# Mutating a nanobody against an HPt domain protein

The target is an HPt domain-containing protein from Methylobacteriaceae, possibly one domain of a longer chain. The site is a mostly helical surface, with leucines, valines, alanines and a phenylalanine set among serines and charged residues.

Target sequence: MNELAAAEPGFTPSAVFDADALTELEGLFGRPRLMDLLGVLDREIVLRLDPPADESAQLARDAHVLVSSSGALAFGDLSSACSALEQACLRGGDIAAQLGTAVHAARHARLAIATLRGV

Starting nanobody: QLQLVESGGGLVQAGGSMRLSCAASGSISNSWMGWHRQAPGKQRELVAAIAGSIIYYDDSVKGRFTISRDNTKNTVYLQMNSLKVEDTAVYYCARAVLTGGRLTAYWGQGTQVTVSS

Here is the predicted structure of the unmutated complex.
Amino acid sequence: MNELAAAEPGFTPSAVFDADALTELEGLFGRPRLMDLLGVLDREIVLRLDPPADESAQLARDAHVLVSSSGALAFGDLSSACSALEQACLRGGDIAAQLGTAVHAARHARLAIATLRGV
Amino acid sequence: QLQLVESGGGLVQAGGSMRLSCAASGSISNSWMGWHRQAPGKQRELVAAIAGSIIYYDDSVKGRFTISRDNTKNTVYLQMNSLKVEDTAVYYCARAVLTGGRLTAYWGQGTQVTVSS
């Protein structure tokens, strides 16, 4: 039984990853290598967001890397959250709020990666 | 319309080195950039690809080839060292973009690399 955050009215969770896109990437790289690339993304998430940098300039650079790395592997929620975090750092926005969103997306991405890789 | 123009191919002796370049007419941020090759009578195969901090190499070239990019010049490079006769092929630059769950590929015209023994 999948669901259950489903108990909250009006909540529609965003997709953590795009399964069709991952299937296309698997066709391009082969499954073993795609699993390795997902492992690289998992390690990049830890390096850059667990814990996040204290300085906003470094946090912006870390978020910038994750926008592209996560987007390239079809982890759209993390990519979008990191884009918003980067913008908050660069333009003086609400860094704490955007960091919270990015850490949340990162936790879901890491859980999904663990499931996809069978670990 | 994004255009990709490869350069740097030519003739080289086995054991030698060569650097390919691929100039894009627009931004290559937030996409896969890659090199494919096609030897005579064979299917085109992916050689290397890069997106963000994620890099792929085919096993036949790992340790010998290095892909890199310069987003400010919208250019991707393939440094090929320790070249072997079996690396002889037409090398194509490609940009692949995920849109709606699908990869859409844009191809250059190709550049010939010939490795002589």
């Amino acid at each position: 039984m999948n669901e259950l955050a489903a108990a909250e009215p009006g909540f529609t969770p965003s997709a953590v990853f795009d399964a069709d896109a991952l299937t296309e990437l698997e066709g391009l790289f082969g499954r073993p290598r795609l699993m390795d690339l997902l492992g690289v993304l998992d390690r990049e998430i830890v390096l850059r967001l667990d814990p996040p940098a204290d300085e906003s300039a470094q946090l912006a650079r870390d978020a910038h890397v994750l926008v592209s790395s996560s987007g390239a592997l079809a982890f759209g929620d993390l990519s979008s959250a990191c884009s918003a975090l980067e913008q908050a750092c660069l333009r003086g926005g609400d860094i704490a709020a955007q960091l919270g969103t990015a850490v949340h997306a990162a936790r879901h991405a890491r859980l999904a990666i663990a499931t996809l890789r069978g670990v | 319309q994004l255009q990709l123009v490869e350069s740097g191919g030519g003739l080289v002796q086995a054991g030698g080195s060569m650097r390919l370049s691929c100039a894009a007419s627009g931004s290559i941020s937030n996409s896969w950039m890659g090199w494919h090759r096609q030897a005579p009578g064979k299917q085109r195969e992916l050689v290397a690809a890069i997106a963000g901090s994620i890099i792929y190499y085919d096993d036949s070239v790992k340790g010998r080839f290095t892909i890199s990019r310069d987003n400010t010049k919208n250019t991707v490079y393939l440094q090929m060292n320790s070249l072997k006769v079996e690396d002889t092929a037409v090398y194509y630059c490609a940009r692949a973009v995920l849109t709606g769950g699908r990869l859409t590929a844009y191809w250059g015209q190709g550049t010939q690399v010939t490795v002589s023994s």

Every structure and effect here is computed, not measured. Numbering runs sequentially along each chain and follows no antibody scheme.

## Round 1: S53Y

Binder S53, in CDR2, hydrogen-bonds to target S69 through both backbone and side chain. Tyrosine here is predicted to destabilize the complex. The ring lies against target H64 and V65, but both bonds disappear, as does one from binder N30 to target S68. The new packing probably cannot repay those losses.

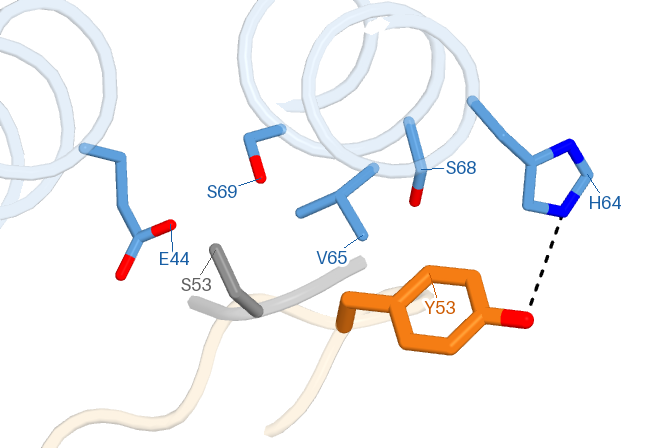
S53Y, with the old side chain gray, the new one orange and target residues, including H64, V65 and S69, blue. Only one of the repeated predictions is pictured each time, with dashes for its possible hydrogen bonds; the text follows the consensus of the predictions, so the two can differ.

## Round 2: I54M and Y57K

In CDR2, I54 sits among target L37, V40, S69 and L73, while the Y57 backbone bonds to target R33. Predicted stability is essentially unchanged, so we keep the starting design. Methionine adds target L41, perhaps offsetting the loss of hydrogen bonds to target R33, S68 and S69.

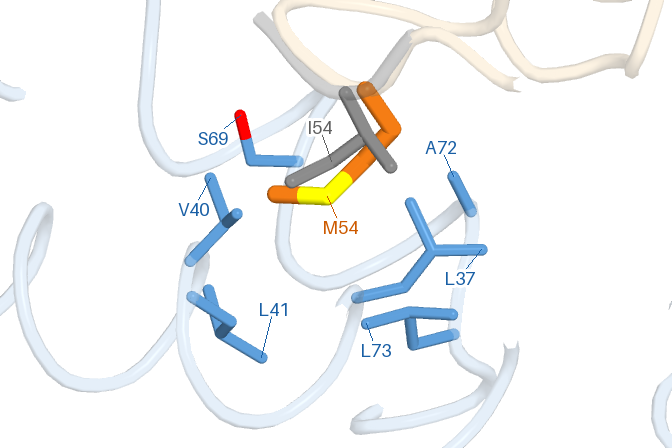
I54M among target L37, V40, L41 and L73.

## Round 3: S29E and L98Y

S29 in CDR1 has no steady partner, and L98 in CDR3 rests on target A21 and A74. The pair is predicted to stabilize the complex and is carried forward. E29 hydrogen-bonds to target H64, while Y98 packs against target A21 and A72 and bonds to the latter's backbone. Either new polar contact could explain the gain.

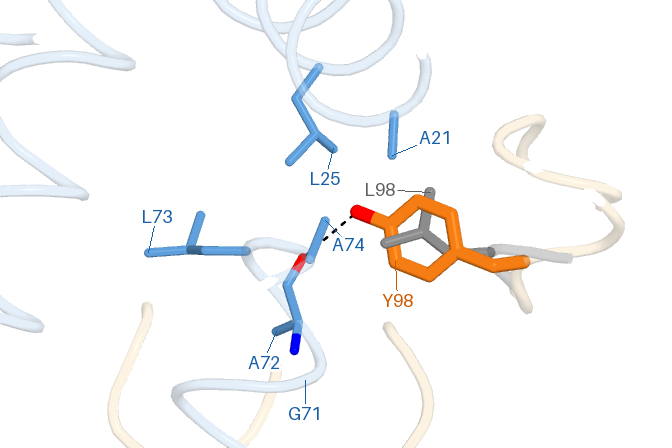
L98Y beside target A21, A72 and A74.

## Round 4: W32L and Y98I

W32 in CDR1 touches target F29, Y98 touches target A21, and both pack against and hydrogen-bond to target A72. Replacing them is predicted to destabilize the complex severely. L32 and I98 retain some packing, but the nanobody shifts. Neither aliphatic side chain can donate a hydrogen bond, a likely part of the cost.

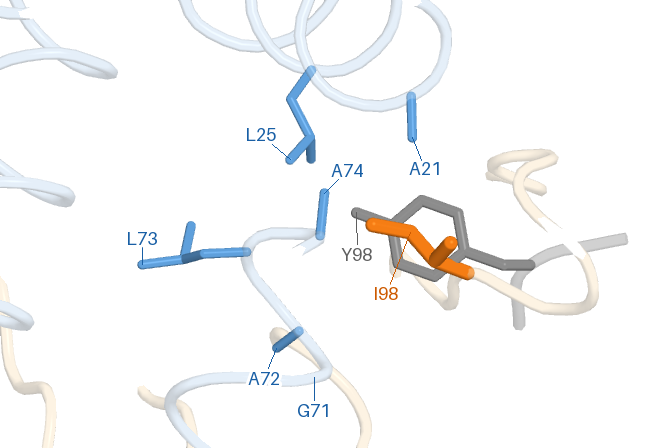
Y98I beside target A21, A72 and A74.

## Round 5: N30I and L103Y

N30 in CDR1 bonds to target S68, and L103 in CDR3 leans on target E24. The prediction is a large destabilization. I30 has no steady contact, and although Y103 reaches target A21, L25 and A72, the binder moves and loses its bond to target H64. Either the missing amide or the bulkier ring could be responsible.

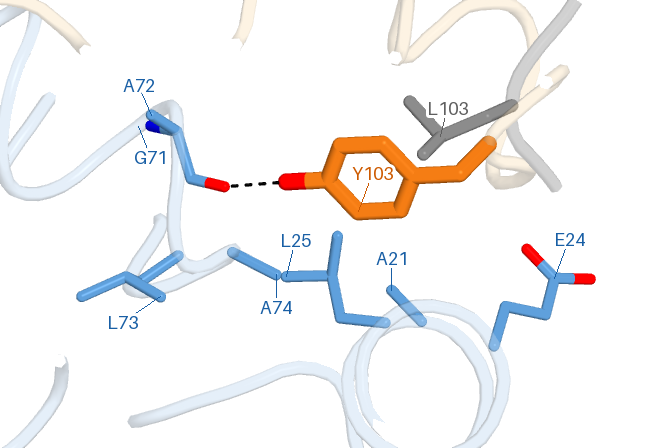
L103Y near target A21, E24, L25 and A72.

## Round 6: N30M and G101I

Binder N30 bonds to target S68, while G101 in CDR3 skims target D18, D20, A21 and E24. These mutations are predicted to destabilize the complex greatly. M30 touches S68 without bonding, I101 finds no steady partner, and the pose changes. The two effects cannot be separated here.

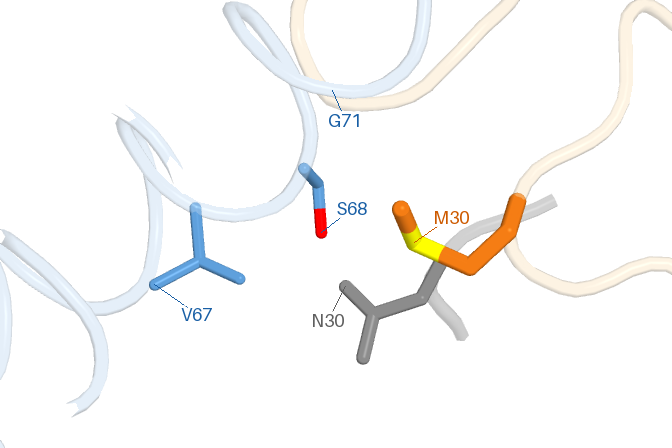
N30M near target V67, S68 and G71.

## Round 7: A51D

A51 in CDR2 just grazes target S69 and A72. Aspartate is predicted to be strongly destabilizing, and the binder can no longer be placed reliably. Plausibly, a carboxylate this close to the target loses water without finding a compensating charge.

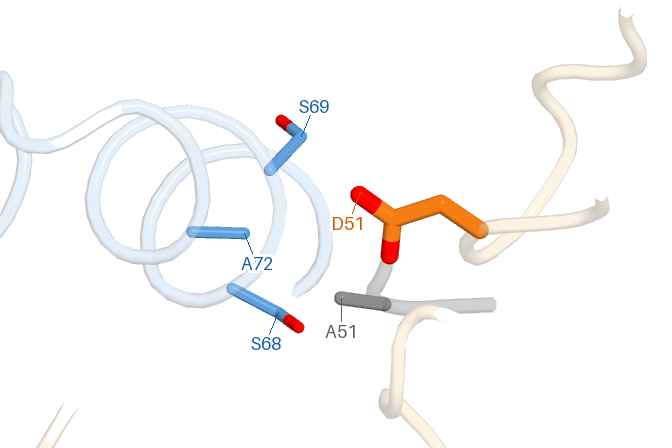
A51D near target S68, S69 and A72.

## Round 8: G101L

Binder G101, lightly touching target D18, D20, A21 and E24, now changes alone. Leucine is predicted to destabilize the complex sharply, leaving no trustworthy binding geometry. The loop may need glycine's small size or its unusual backbone freedom.

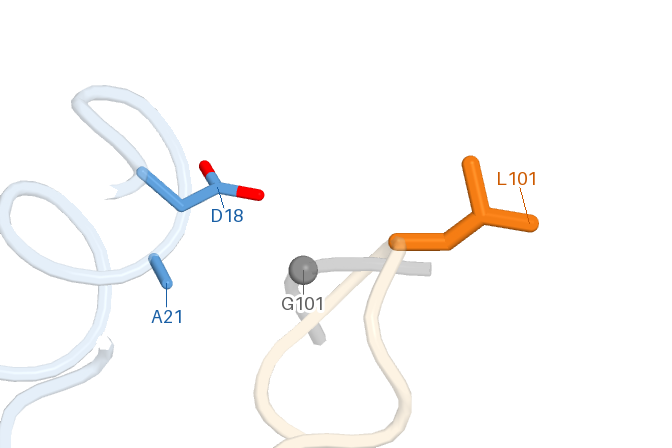
G101L near target D18 and A21.

## Round 9: I54Y and I55E

Binder I54 nestles among target L37, V40, L41, S69 and L73, and its neighbour I55 brushes L37. Predicted stability falls steeply. With the pose uncertain, I can only suggest that tyrosine overfills this largely hydrophobic patch or that glutamate is unwelcome beside it.

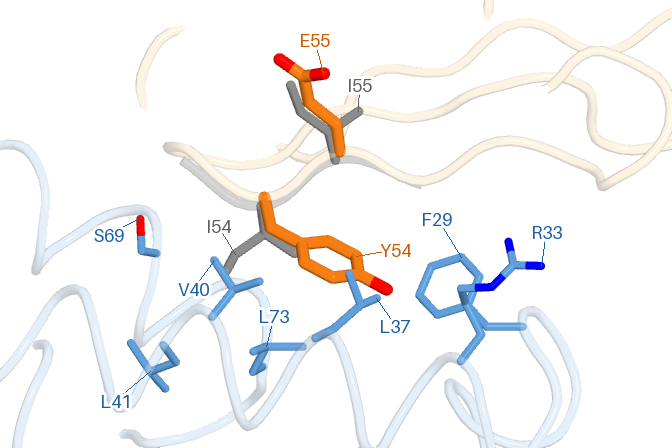
I54Y and I55E laid onto the earlier design's pose, near target L37, V40, L41 and L73.

## Round 10: S53A and G101V

Binder S53 touches target E44 and bonds to target S69, while G101 lies close to target D18, D20, A21 and E24. Together the mutations are predicted to destabilize the complex. A53 keeps the packing and backbone bond, and V101 only grazes E24. From this round alone, the cause could be the lost hydroxyl or the added bulk.

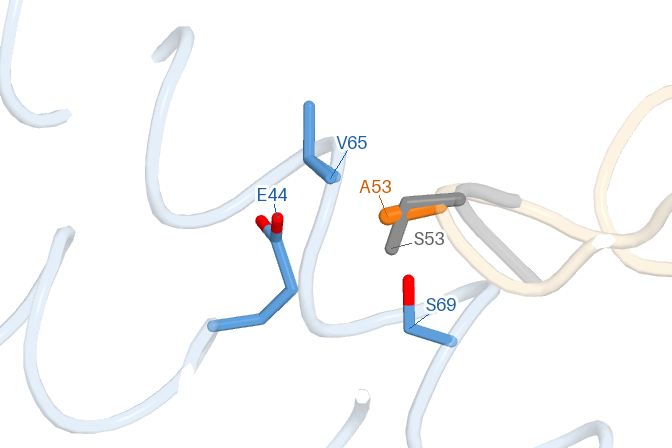
S53A beside target E44, V65 and S69.

## Round 11: W32F and I54D

Binder W32 contacts target F29 and bonds to the target's A72 backbone; I54 covers the patch around target L37 and L73. A major destabilization is predicted, with no dependable pose. Phenylalanine lacks the indole NH and aspartate puts charge against hydrocarbon, so both are suspects.

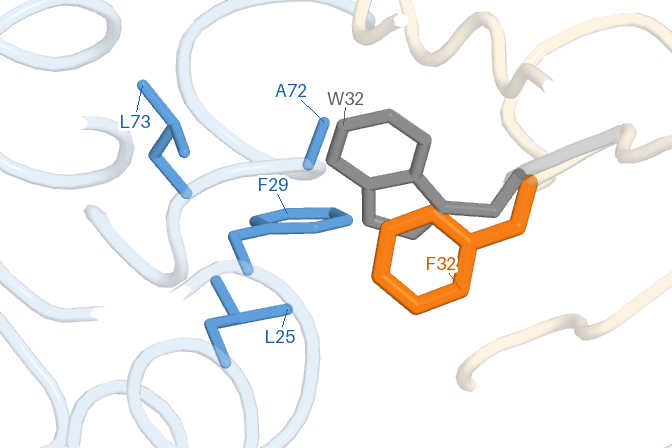
W32F laid onto the earlier design's pose, near target L25, F29, A72 and L73.

## Round 12: L103I

Binder L103 rests against target E24. Its isomer is predicted to destabilize the complex substantially. I103 adds contacts with target A21 and L25, but the nanobody shifts and loses bonds to target H64 and S69. Branching next to the backbone may reshape CDR3 at the expense of the other loops.

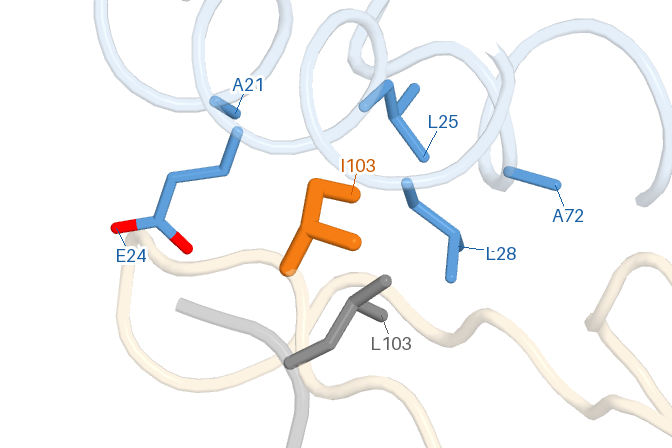
L103I near target A21, E24 and L25.

## Round 13: S53A

Binder S53, which touches target E44 and bonds to target S69, is this time the only change. Alanine is predicted to stabilize the complex and joins the best design so far. The packing and backbone bond survive, suggesting that the hydroxyl's bond does not repay the cost of shedding water. This also points to G101V as the liability in round 10.

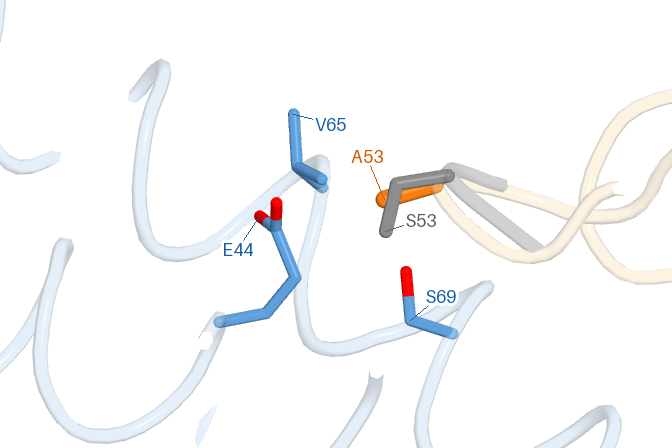
S53A with target E44, V65 and S69.

## Round 14: E29R and Y98R

Binder E29 bonds to target H64, and Y98 packs against target A21, L25 and A72, bonding to the A72 backbone. The arginines are predicted to destabilize the complex heavily. R29 still bonds to H64, while R98 forms a salt bridge with target E24 but gives up L25 and A72. Losing the ring may matter most, though neither mutation is tested alone.

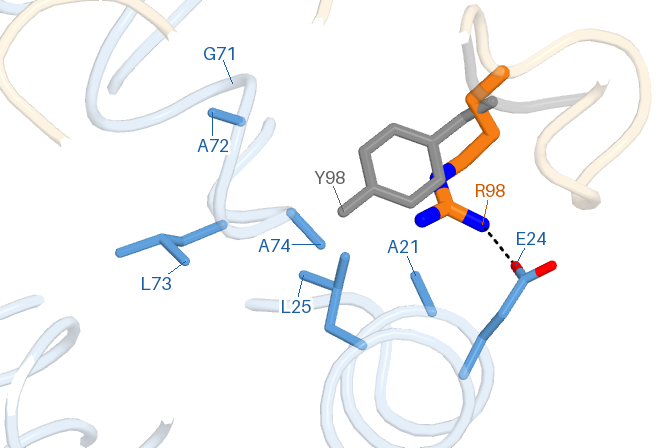
Y98R near target A21, E24, L25 and A72.

## Round 15: Y98W and A105Y

Y98 sits against target A21, L25 and A72, whereas A105, also in CDR3, has no steady contact. This pair is predicted to stabilize the complex, and both are kept. W98 spans target A21, E24 and L25 and bonds to the backbone of target G71 and A72; Y105 merely brushes target L28. The broader indole seems the likelier contributor, but its effect is not isolated.

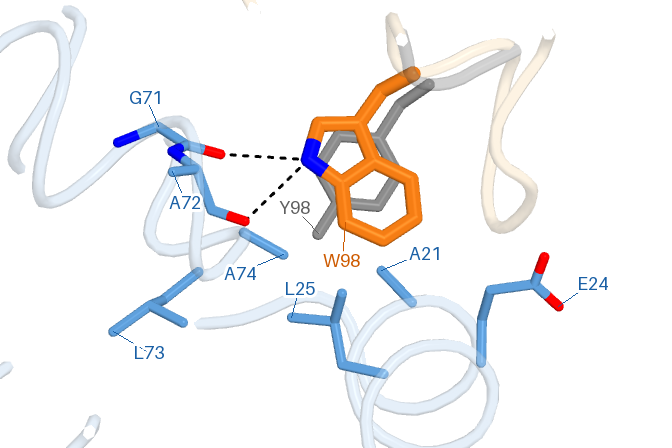
Y98W among target A21, E24, L25, G71 and A72.

## Round 16: N30Q and A53Y

Binder N30 bonds to target S68, and A53 touches target E44 while its backbone bonds to target S69. The change is predicted to be destabilizing. Those interactions all persist, and Y53 adds packing with target V65 and a bond to target R48, so the contacts do not explain the result.

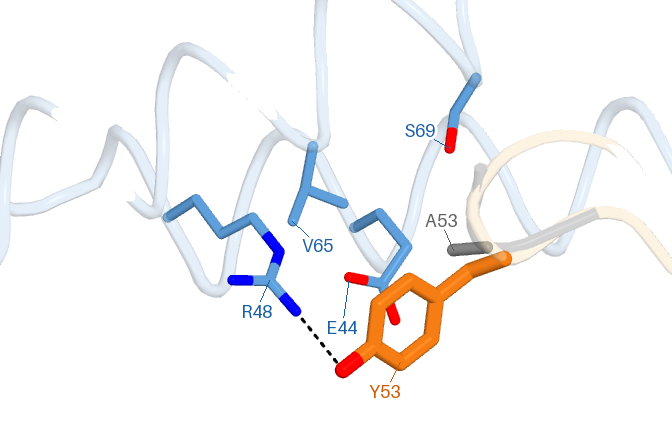
A53Y near target E44, R48, V65 and S69.

## Round 17: Y57R

Binder Y57 bonds through its backbone to target R33. Arginine leaves predicted stability about the same and is not adopted. The bond remains, as one might expect of a main-chain interaction.

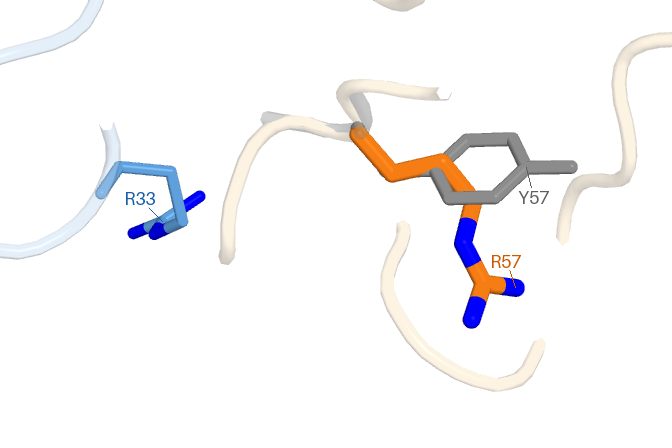
Y57R beside target R33.

## The final design: S29E, S53A, L98W and A105Y

The best design overall comes from round 15. It is predicted to form a far more stable complex than the starting nanobody, with a confidently modelled interface.

Final sequence: QLQLVESGGGLVQAGGSMRLSCAASGSIENSWMGWHRQAPGKQRELVAAIAGAIIYYDDSVKGRFTISRDNTKNTVYLQMNSLKVEDTAVYYCARAVWTGGRLTYYWGQGTQVTVSS

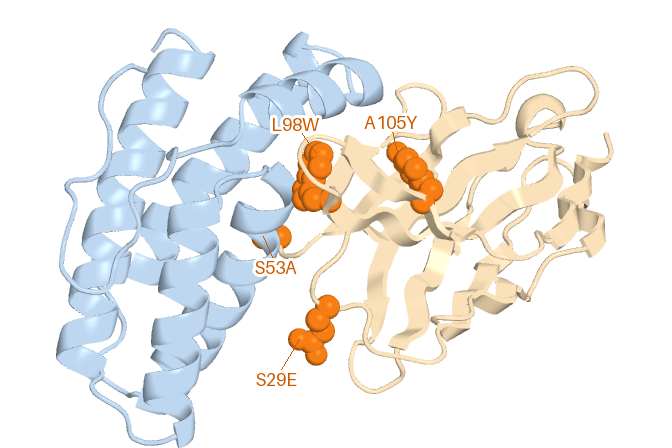
The final complex, with the target pale blue, the binder pale orange and side chains that differ from the start as orange spheres.

## What this target wants from a binder

The predictions favor aromatic hydrogen-bond donors at binder positions 32 and 98, where tryptophans cover the surface around target L25 and F29 and reach the backbone at target A72. Position 54 suits isoleucine, or perhaps methionine, against target L37, V40, L41 and L73. Binder L46 and Y56 add packing around target F29.

Polar contacts surround this core: binder E29 with target H64, binder N30 with target S68, and binder D59 and the position 57 backbone with target R33. At binder position 53, alanine fares best and keeps the backbone bond to target S69.

The predictions also favor retaining binder A51, G101 and L103. They argue against aspartate at 51, larger hydrophobic residues at 101, isoleucine at 103 and tyrosine at 53. On the weaker evidence of paired mutations, they also disfavor aspartate or tyrosine at 54 and loss of the aromatic donors at 32 and 98.